# Reshaping a minibinder against 5-carboxymethyl-2-hydroxymuconate delta isomerase

The target was 5-carboxymethyl-2-hydroxymuconate delta isomerase, a bacterial enzyme involved in breaking down aromatic compounds. The site comprised the exposed face of a helix and the alanine-rich loop that follows it.

Target sequence: MPHLHMEYTANLAGLKADVALLRLNNALVASGQFAAESDIKSRAVKLETFRVGTGMGERGFVHVKLALLSGRSPEIKKQLADSLLAVVQELGPWPADVSVQLCVEILDIDRGPYAKALIGN

Starting minibinder, 64 residues: NSAFFRRYRRVRRIFDAYDALSEAAGEVAEEEGTEESKARLQSLLRLRNEPFKIIEAMQKEYYQ

The two are predicted to dock like this:
Amino acid sequence: MPHLHMEYTANLAGLKADVALLRLNNALVASGQFAAESDIKSRAVKLETFRVGTGMGERGFVHVKLALLSGRSPEIKKQLADSLLAVVQELGPWPADVSVQLCVEILDIDRGPYAKALIGN
Amino acid sequence: NSAFFRRYRRVRRIFDAYDALSEAAGEVAEEEGTEESKARLQSLLRLRNEPFKIIEAMQKEYYQ
């Protein structure tokens, strides 16, 4: 089922990670690709130690990974990636003095060995 | 989370509908993929869209 990871560099002062995760999860619900909305699990990590290339300028990035069970077409995965990227682009305001790269990656989970259990309720 | 729900508690039936439709869609999605079960799944997701849009709008207002 879908696992979303957002890693972002610590120099992006306007980024509210908890709101970002909610909006990213909502984009996944809106896609119609995930029937049980509670299956969508997202997390964010602020990167205190990072580097973008070898240059001297102030640089940063947001990297979203969406891991989902295999079997979806490349076209559906592209649509998911584009939808998530659009959400990230709107999360500004972005620092005026930082060159920020926004990236989304779709990863397949091997369907056969995937294991899950529910505890409680 | 709980602050959000306290602020919007009088629309609790909308949240309940969203949760119920999501649970039903999840159960149908675990069935074998007959044409009938796929059609039922799509119907449930379409019905869920109405409470979803209302909830999304409330979240945007709250977190603006």

Every structure and binding outcome here was predicted, and none was measured.

At the start, the binder's second helix lay along the target helix. Binder Y63 rested on target V19 and L22, binder Q59 met target L22 and hydrogen-bonded to target N26, and binder F52 covered target N26, V29 and A30. Binder R48 hydrogen-bonded to the backbone of target F34 and A35. From the binder's first helix, Y18, S22 and A25 lay against target V29, A35 and E37, while binder D19 sat near the like charge of target E37.

Each mutant was made from the best binder so far, called the reference.

## Mutant 1

The replacements were A to I at position 29, E to T at position 56 and Q to V at position 59. They were predicted to reduce affinity greatly.

No reliable pose emerged. Binder A29 and E56 had only grazed target A35 and N26, respectively, whereas binder Q59 had both packed and hydrogen-bonded. A valine side chain cannot make that bond to target N26, a plausible cost, although the three effects could not be separated.

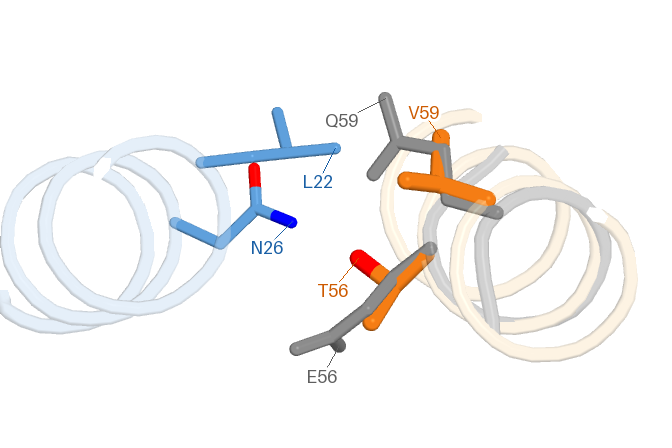
Q to V at position 59 and E to T at position 56 are overlaid on the reference pose by target L22 and N26, with old side chains gray, new ones orange and target residues blue. Each close-up shows one of several predicted models, with close polar atoms joined by dashes; the description keeps to bonds found in a majority of the models.

## Mutant 2

The mutant with L to K at position 41 was compared with the reference. Its predicted binding was far worse.

Binder L41 had made only glancing contact with target A35, yet the complex could no longer be modelled with confidence. So small a contact hardly explains this. Perhaps the leucine also supported the binder's own helix packing, where a charge would be unwelcome.

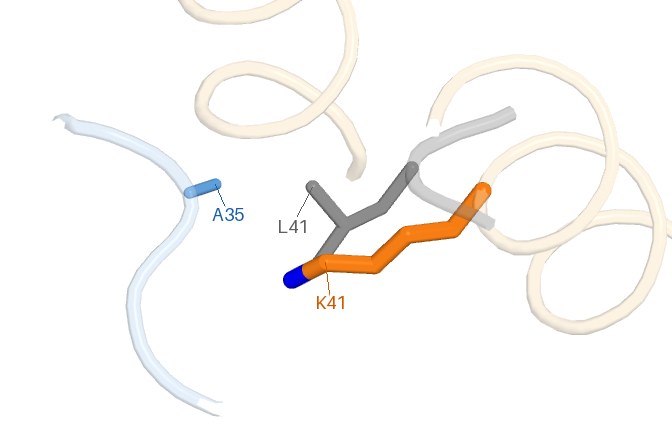
L to K at position 41 is shown beside target A35.

## Mutant 3

Following F to V at position 52, the binder was expected to bind far more weakly.

The ring had spanned target N26, V29 and A30, and with valine there was no dependable placement. Valine is hydrophobic but short, and its branching near the backbone suits a helix poorly. The patch probably needed more reach.

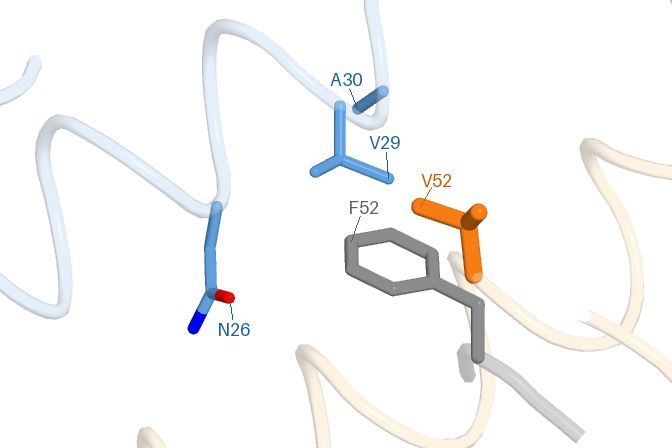
F to V at position 52 is shown against target N26, V29 and A30.

## Mutant 4

With Y to F at position 18, S to I at position 22 and L to M at position 45 in place, the binder fell far short of the reference in predicted binding.

Binder Y18 had leaned on target V29 and E37, binder S22 on target E37, and binder L45 lightly on target G32 and A35. The mutant's pose was uncertain. Removing hydroxyls and adding hydrophobic bulk beside a carboxylate may have hurt, but no replacement was tested alone.

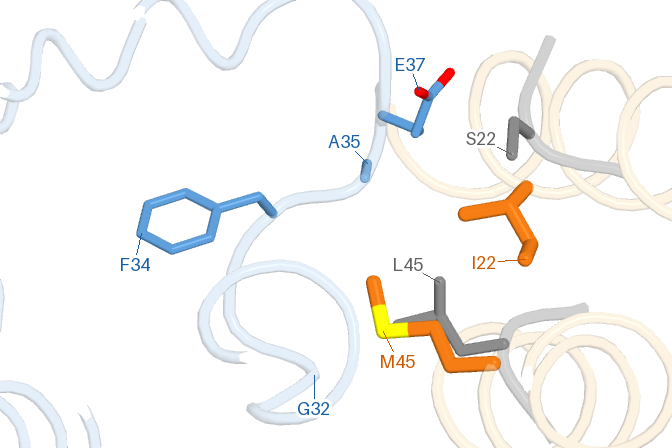
L to M at position 45 and S to I at position 22 appear with target G32, F34, A35 and E37.

## Mutant 5

Together, R to Q at position 48, F to K at position 52 and Q to K at position 59 were computed to be strongly affinity-reducing.

No convincing complex remained. Glutamine lacks the reach and charge with which binder R48 had engaged the target's loop backbone, and the lysines would bring charges toward hydrophobic target L22, V29 and A30. Any of these could have been responsible.

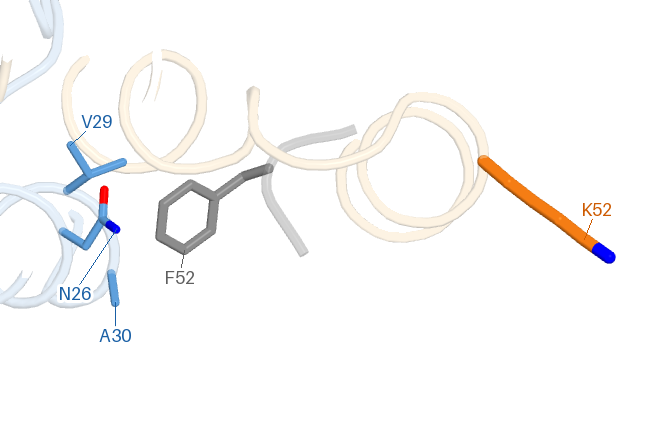
F to K at position 52 is overlaid on the reference pose by target N26, V29 and A30.

## Mutant 6

A mutant carrying E to S at position 23, F to L at position 52 and E to M at position 56 was set against the reference. Its predicted binding was better, and all three replacements were carried forward.

Binder L52 kept the ring's contacts with target N26, V29 and A30, so aromaticity was dispensable here. Binder M56 packed against target N26, which the glutamate had only brushed, while binder S23 had no persistent partner. Nearby, binder R48 gained packing against target V29, and binder N49 a hydrogen bond to the backbone of target A30. The helices may have seated more closely, but the credit belonged to the set.

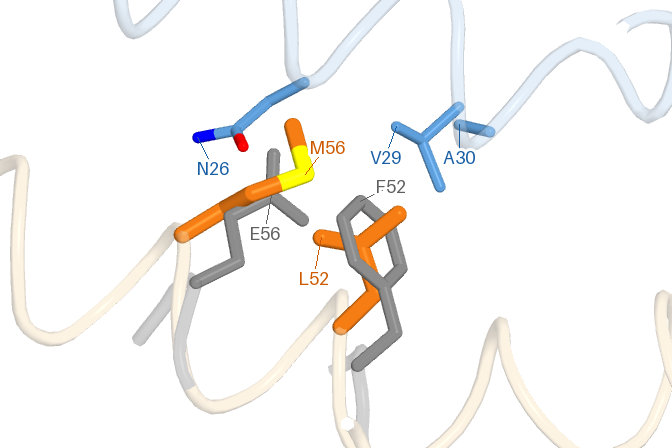
F to L at position 52 and E to M at position 56 face target N26, V29 and A30.

## Mutant 7

After L to N at position 52, M to Q at position 56 and K to Q at position 60, predicted binding was much weaker.

The binder lost its defined pose. Its K60 had scarcely reached target R23, but its L52 and M56 had covered the patch around target N26, V29 and A30. Polar amides of similar size probably could not substitute for that hydrophobic packing, though the third replacement may have contributed.

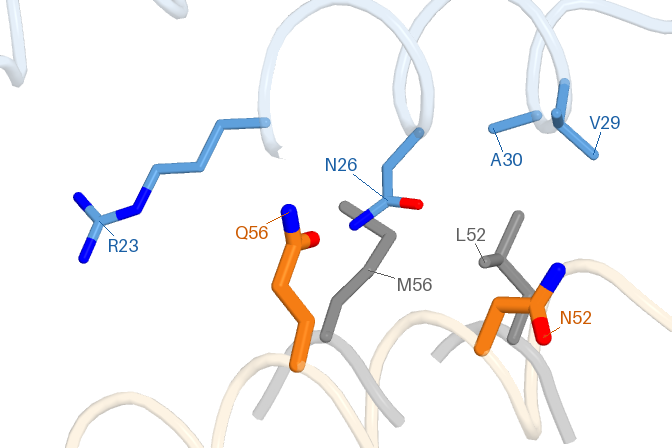
M to Q at position 56 and L to N at position 52 are overlaid on the reference pose by target R23, N26, V29 and A30.

## Mutant 8

With L to K at position 47, the binder roughly matched the reference in predicted binding, and the replacement was not kept.

Neither side chain made lasting contact with the target, which probably explains why a charge was tolerated right next to binder R48.

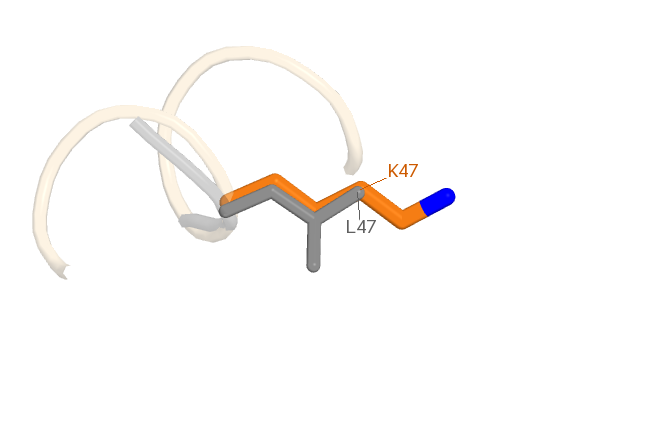
L to K at position 47 is shown with no target residue close enough to draw.

## Mutant 9

The combination of L to A at position 45, R to A at position 48 and N to T at position 49 was predicted to lower affinity sharply.

Binder L45 had rested on target G32, while binder R48 and N49 had hydrogen-bonded to the backbone of target A30, F34 and A35. The mutant could not be placed reliably. Its shorter side chains presumably gave up the hold on the end of the target helix and its loop.

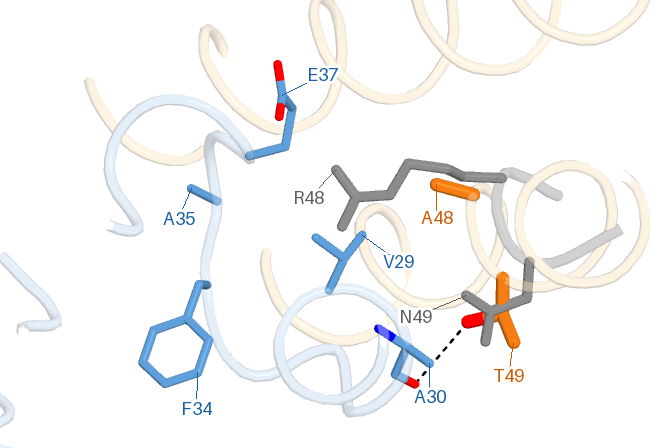
R to A at position 48 and N to T at position 49 appear with target V29, A30, F34, A35 and E37.

## Mutant 10

When P to A at position 51 was weighed against the reference, its computed binding was better, and it became the new reference.

Neither residue steadily touched the target, so contacts did not explain the gain. Proline lacks the amide hydrogen needed within a helix, and alanine may have steadied the stretch carrying binder R48, N49 and L52.

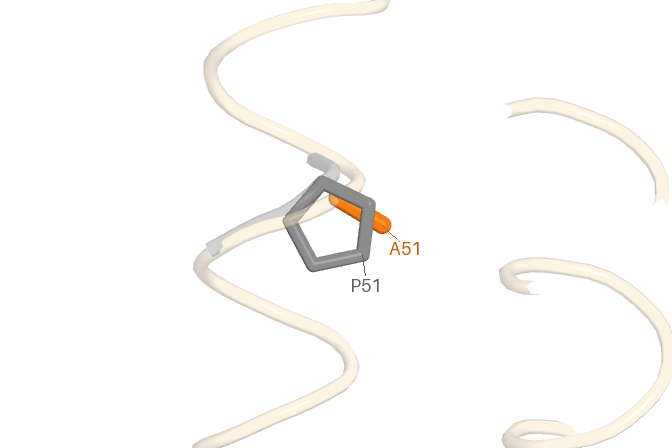
P to A at position 51 is shown with no target residue in range.

## Mutant 11

Following N to Q at position 49, Q to I at position 59 and Y to K at position 63, the binder was predicted to hold the target far more weakly.

There was no trustworthy pose. Glutamine might overshoot the bond that binder N49 had made to the backbone of target A30, isoleucine cannot hydrogen-bond to target N26, and lysine offers no ring to cover target V19 and L22. Their individual costs remained unknown.

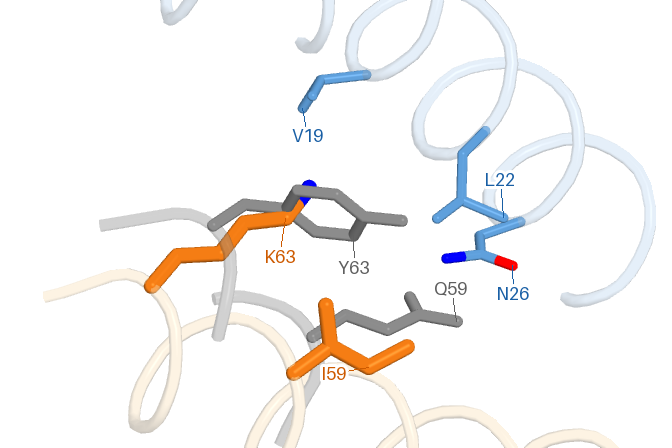
Y to K at position 63 and Q to I at position 59 are overlaid on the reference pose by target V19, L22 and N26.

## Mutant 12

With G to A at position 26 in place, the binder outperformed the reference in predicted binding and took its place.

Like the glycine, the alanine only skimmed target A35, but contacts changed elsewhere. Binder R12 formed a salt bridge with target E37, and binder F15 settled against target V29 and E37. Binder Y18 no longer packed against target V29, nor binder L52 against target N26. Alanine favors helix, and may have stiffened or reseated the binder's first helix.

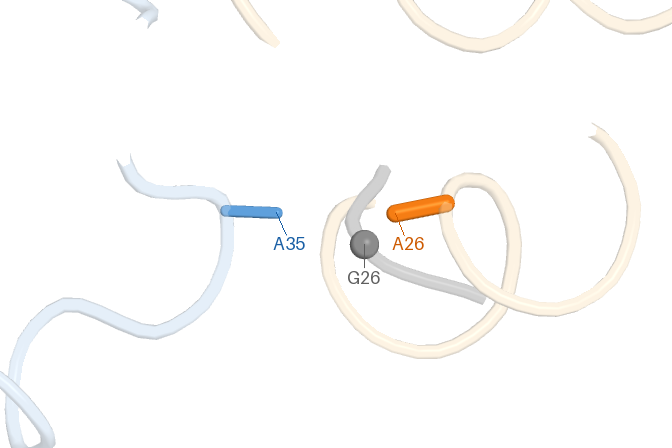
G to A at position 26 is shown near target A35, with the old binder overlaid on the new pose.

## Mutant 13

The replacement Q to E at position 42 was predicted to be about affinity-neutral, and the reference stood.

This position on the binder's second helix had no stable target contact before or after, so the new charge apparently had little to act on.

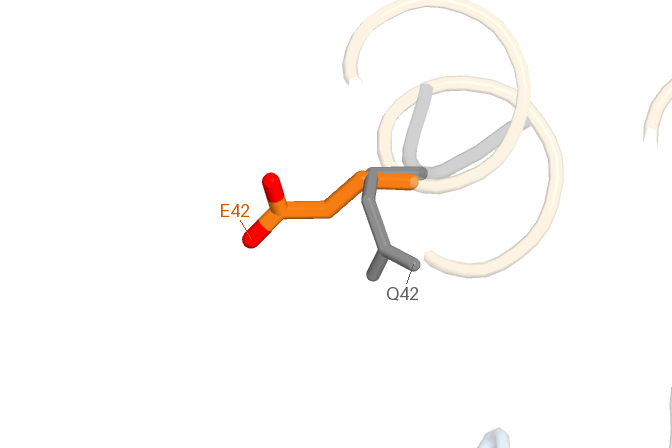
Q to E at position 42 is shown with no target residue near enough to include.

## Mutant 14

The mutant with D to E at position 19, S to K at position 23 and M to I at position 56 was assessed against the reference. Its modelled binding was far worse.

Binder D19 had lain against target A36 and E37 and hydrogen-bonded to the latter's backbone, despite their like charges. The longer glutamate held none of this, and binder K23 lost the serine's faint contact with the loop. Binder I56 still met target N26, but the pose shifted: binder R12 and F15 lost their contacts, and binder Y18 returned to target V29. This suggested trouble in the first helix without isolating a cause.

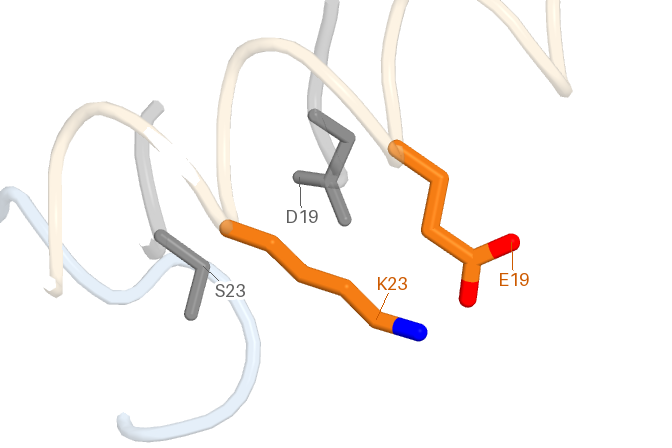
D to E at position 19 and S to K at position 23 are shown with the old binder overlaid on the new pose and no target residue in range.

## Mutant 15

After A to R at position 17, A to G at position 26 and A to P at position 57, the binder was expected to bind more strongly. All three were carried forward.

Binder positions 17 and 57 made no consistent target contact, and position 26 still only grazed target A35. However, binder S22 gained a hydrogen bond to the backbone of target A35, and binder S23 bonded to it backbone to backbone while packing against target A36. Why was unclear, since glycine and proline usually weaken helices and alanine at position 26 had helped earlier. Either that benefit depended on context, or the other replacements outweighed its loss.

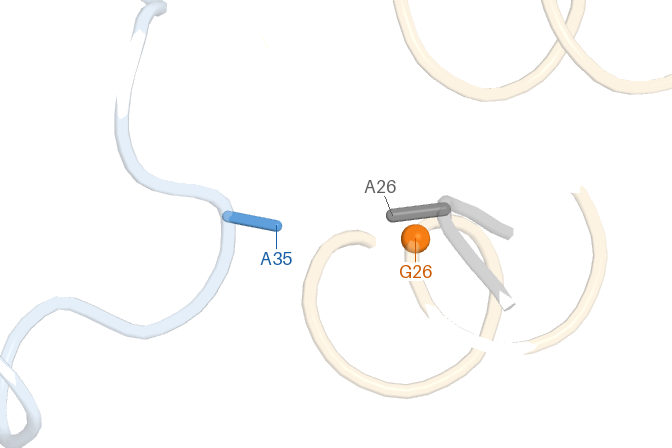
A to G at position 26 is shown beside target A35.

## Mutant 16

With E to D at position 30, L to D at position 41 and N to G at position 49, the binder trailed the reference by a wide margin in predicted binding.

Its placement became unreliable. Binder E30 had formed a salt bridge with target R111, which the shorter aspartate might not reach, and glycine removed the side chain with which binder N49 had engaged target A30. Position 41, near target A35, again received a charge, and lysine alone had been damaging there.

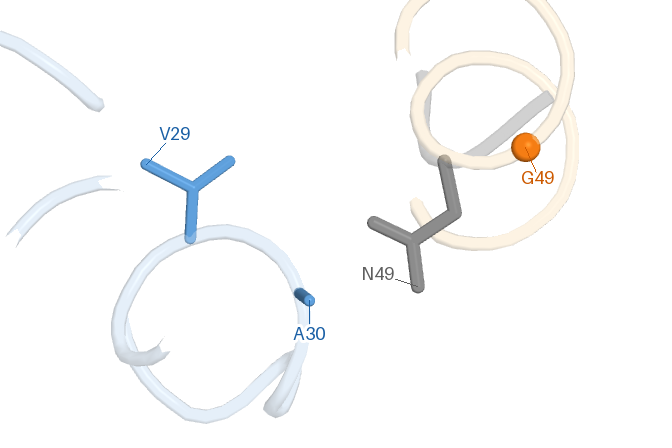
N to G at position 49 is overlaid on the reference pose by target V29 and A30.

## Mutant 17

The replacement M to Y at position 56 was predicted to reduce affinity greatly.

The tyrosine kept the packing against target N26 and added both packing and a hydrogen bond with target R23. But binder K60 now lay close to that same arginine. Charge repulsion or the rigid ring's bulk may have outweighed the new contacts, which by themselves did not explain the loss.

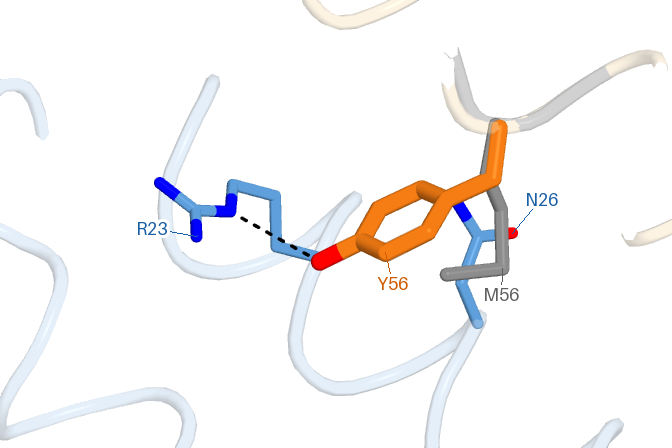
M to Y at position 56 is shown with target R23 and N26.

## What the target wants from a binder

The best design was mutant 15, predicted to bind far better than the start. It carried A to R at position 17, E to S at position 23, P to A at position 51, F to L at position 52, E to M at position 56 and A to P at position 57.

Final sequence: NSAFFRRYRRVRRIFDRYDALSSAAGEVAEEEGTEESKARLQSLLRLRNEALKIIMPMQKEYYQ

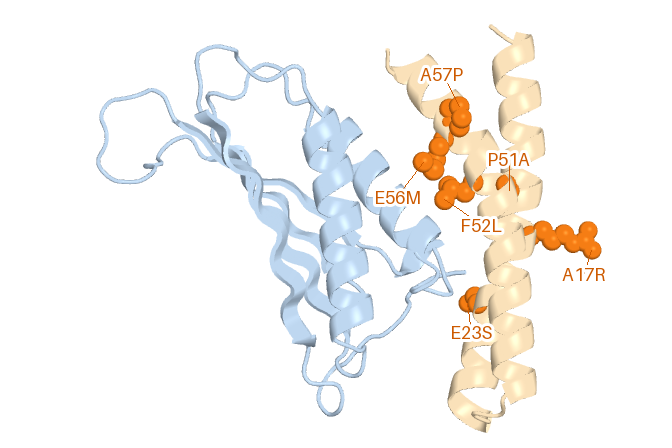
The final complex is shown with the target pale blue, the binder pale orange and side chains that differ from the start as orange spheres.

Along the target helix, the predictions favored a mostly hydrophobic stripe on the binder: leucine at 52 over target V29 and A30, flexible methionine at 56 against target N26, and tyrosine at 63 over target V19 and L22. Glutamine at 59 added a hydrogen bond to target N26.

Around the target loop, they favored polar groups that could reach exposed backbone, namely binder R48, N49, D19 and S22, along with the main chain of binder S23. Binder F15 and L45 supplied packing, and binder R12 and E30 paired with target E37 and R111, respectively. Most of these roles rested on modelled contacts or grouped replacements. Away from the interface, alanine was preferred to proline at binder position 51.

The predictions disfavored valine at binder position 52, tyrosine at 56 and a charge at 41, as well as combinations that made the hydrophobic stripe polar or trimmed the side chains holding the target's backbone.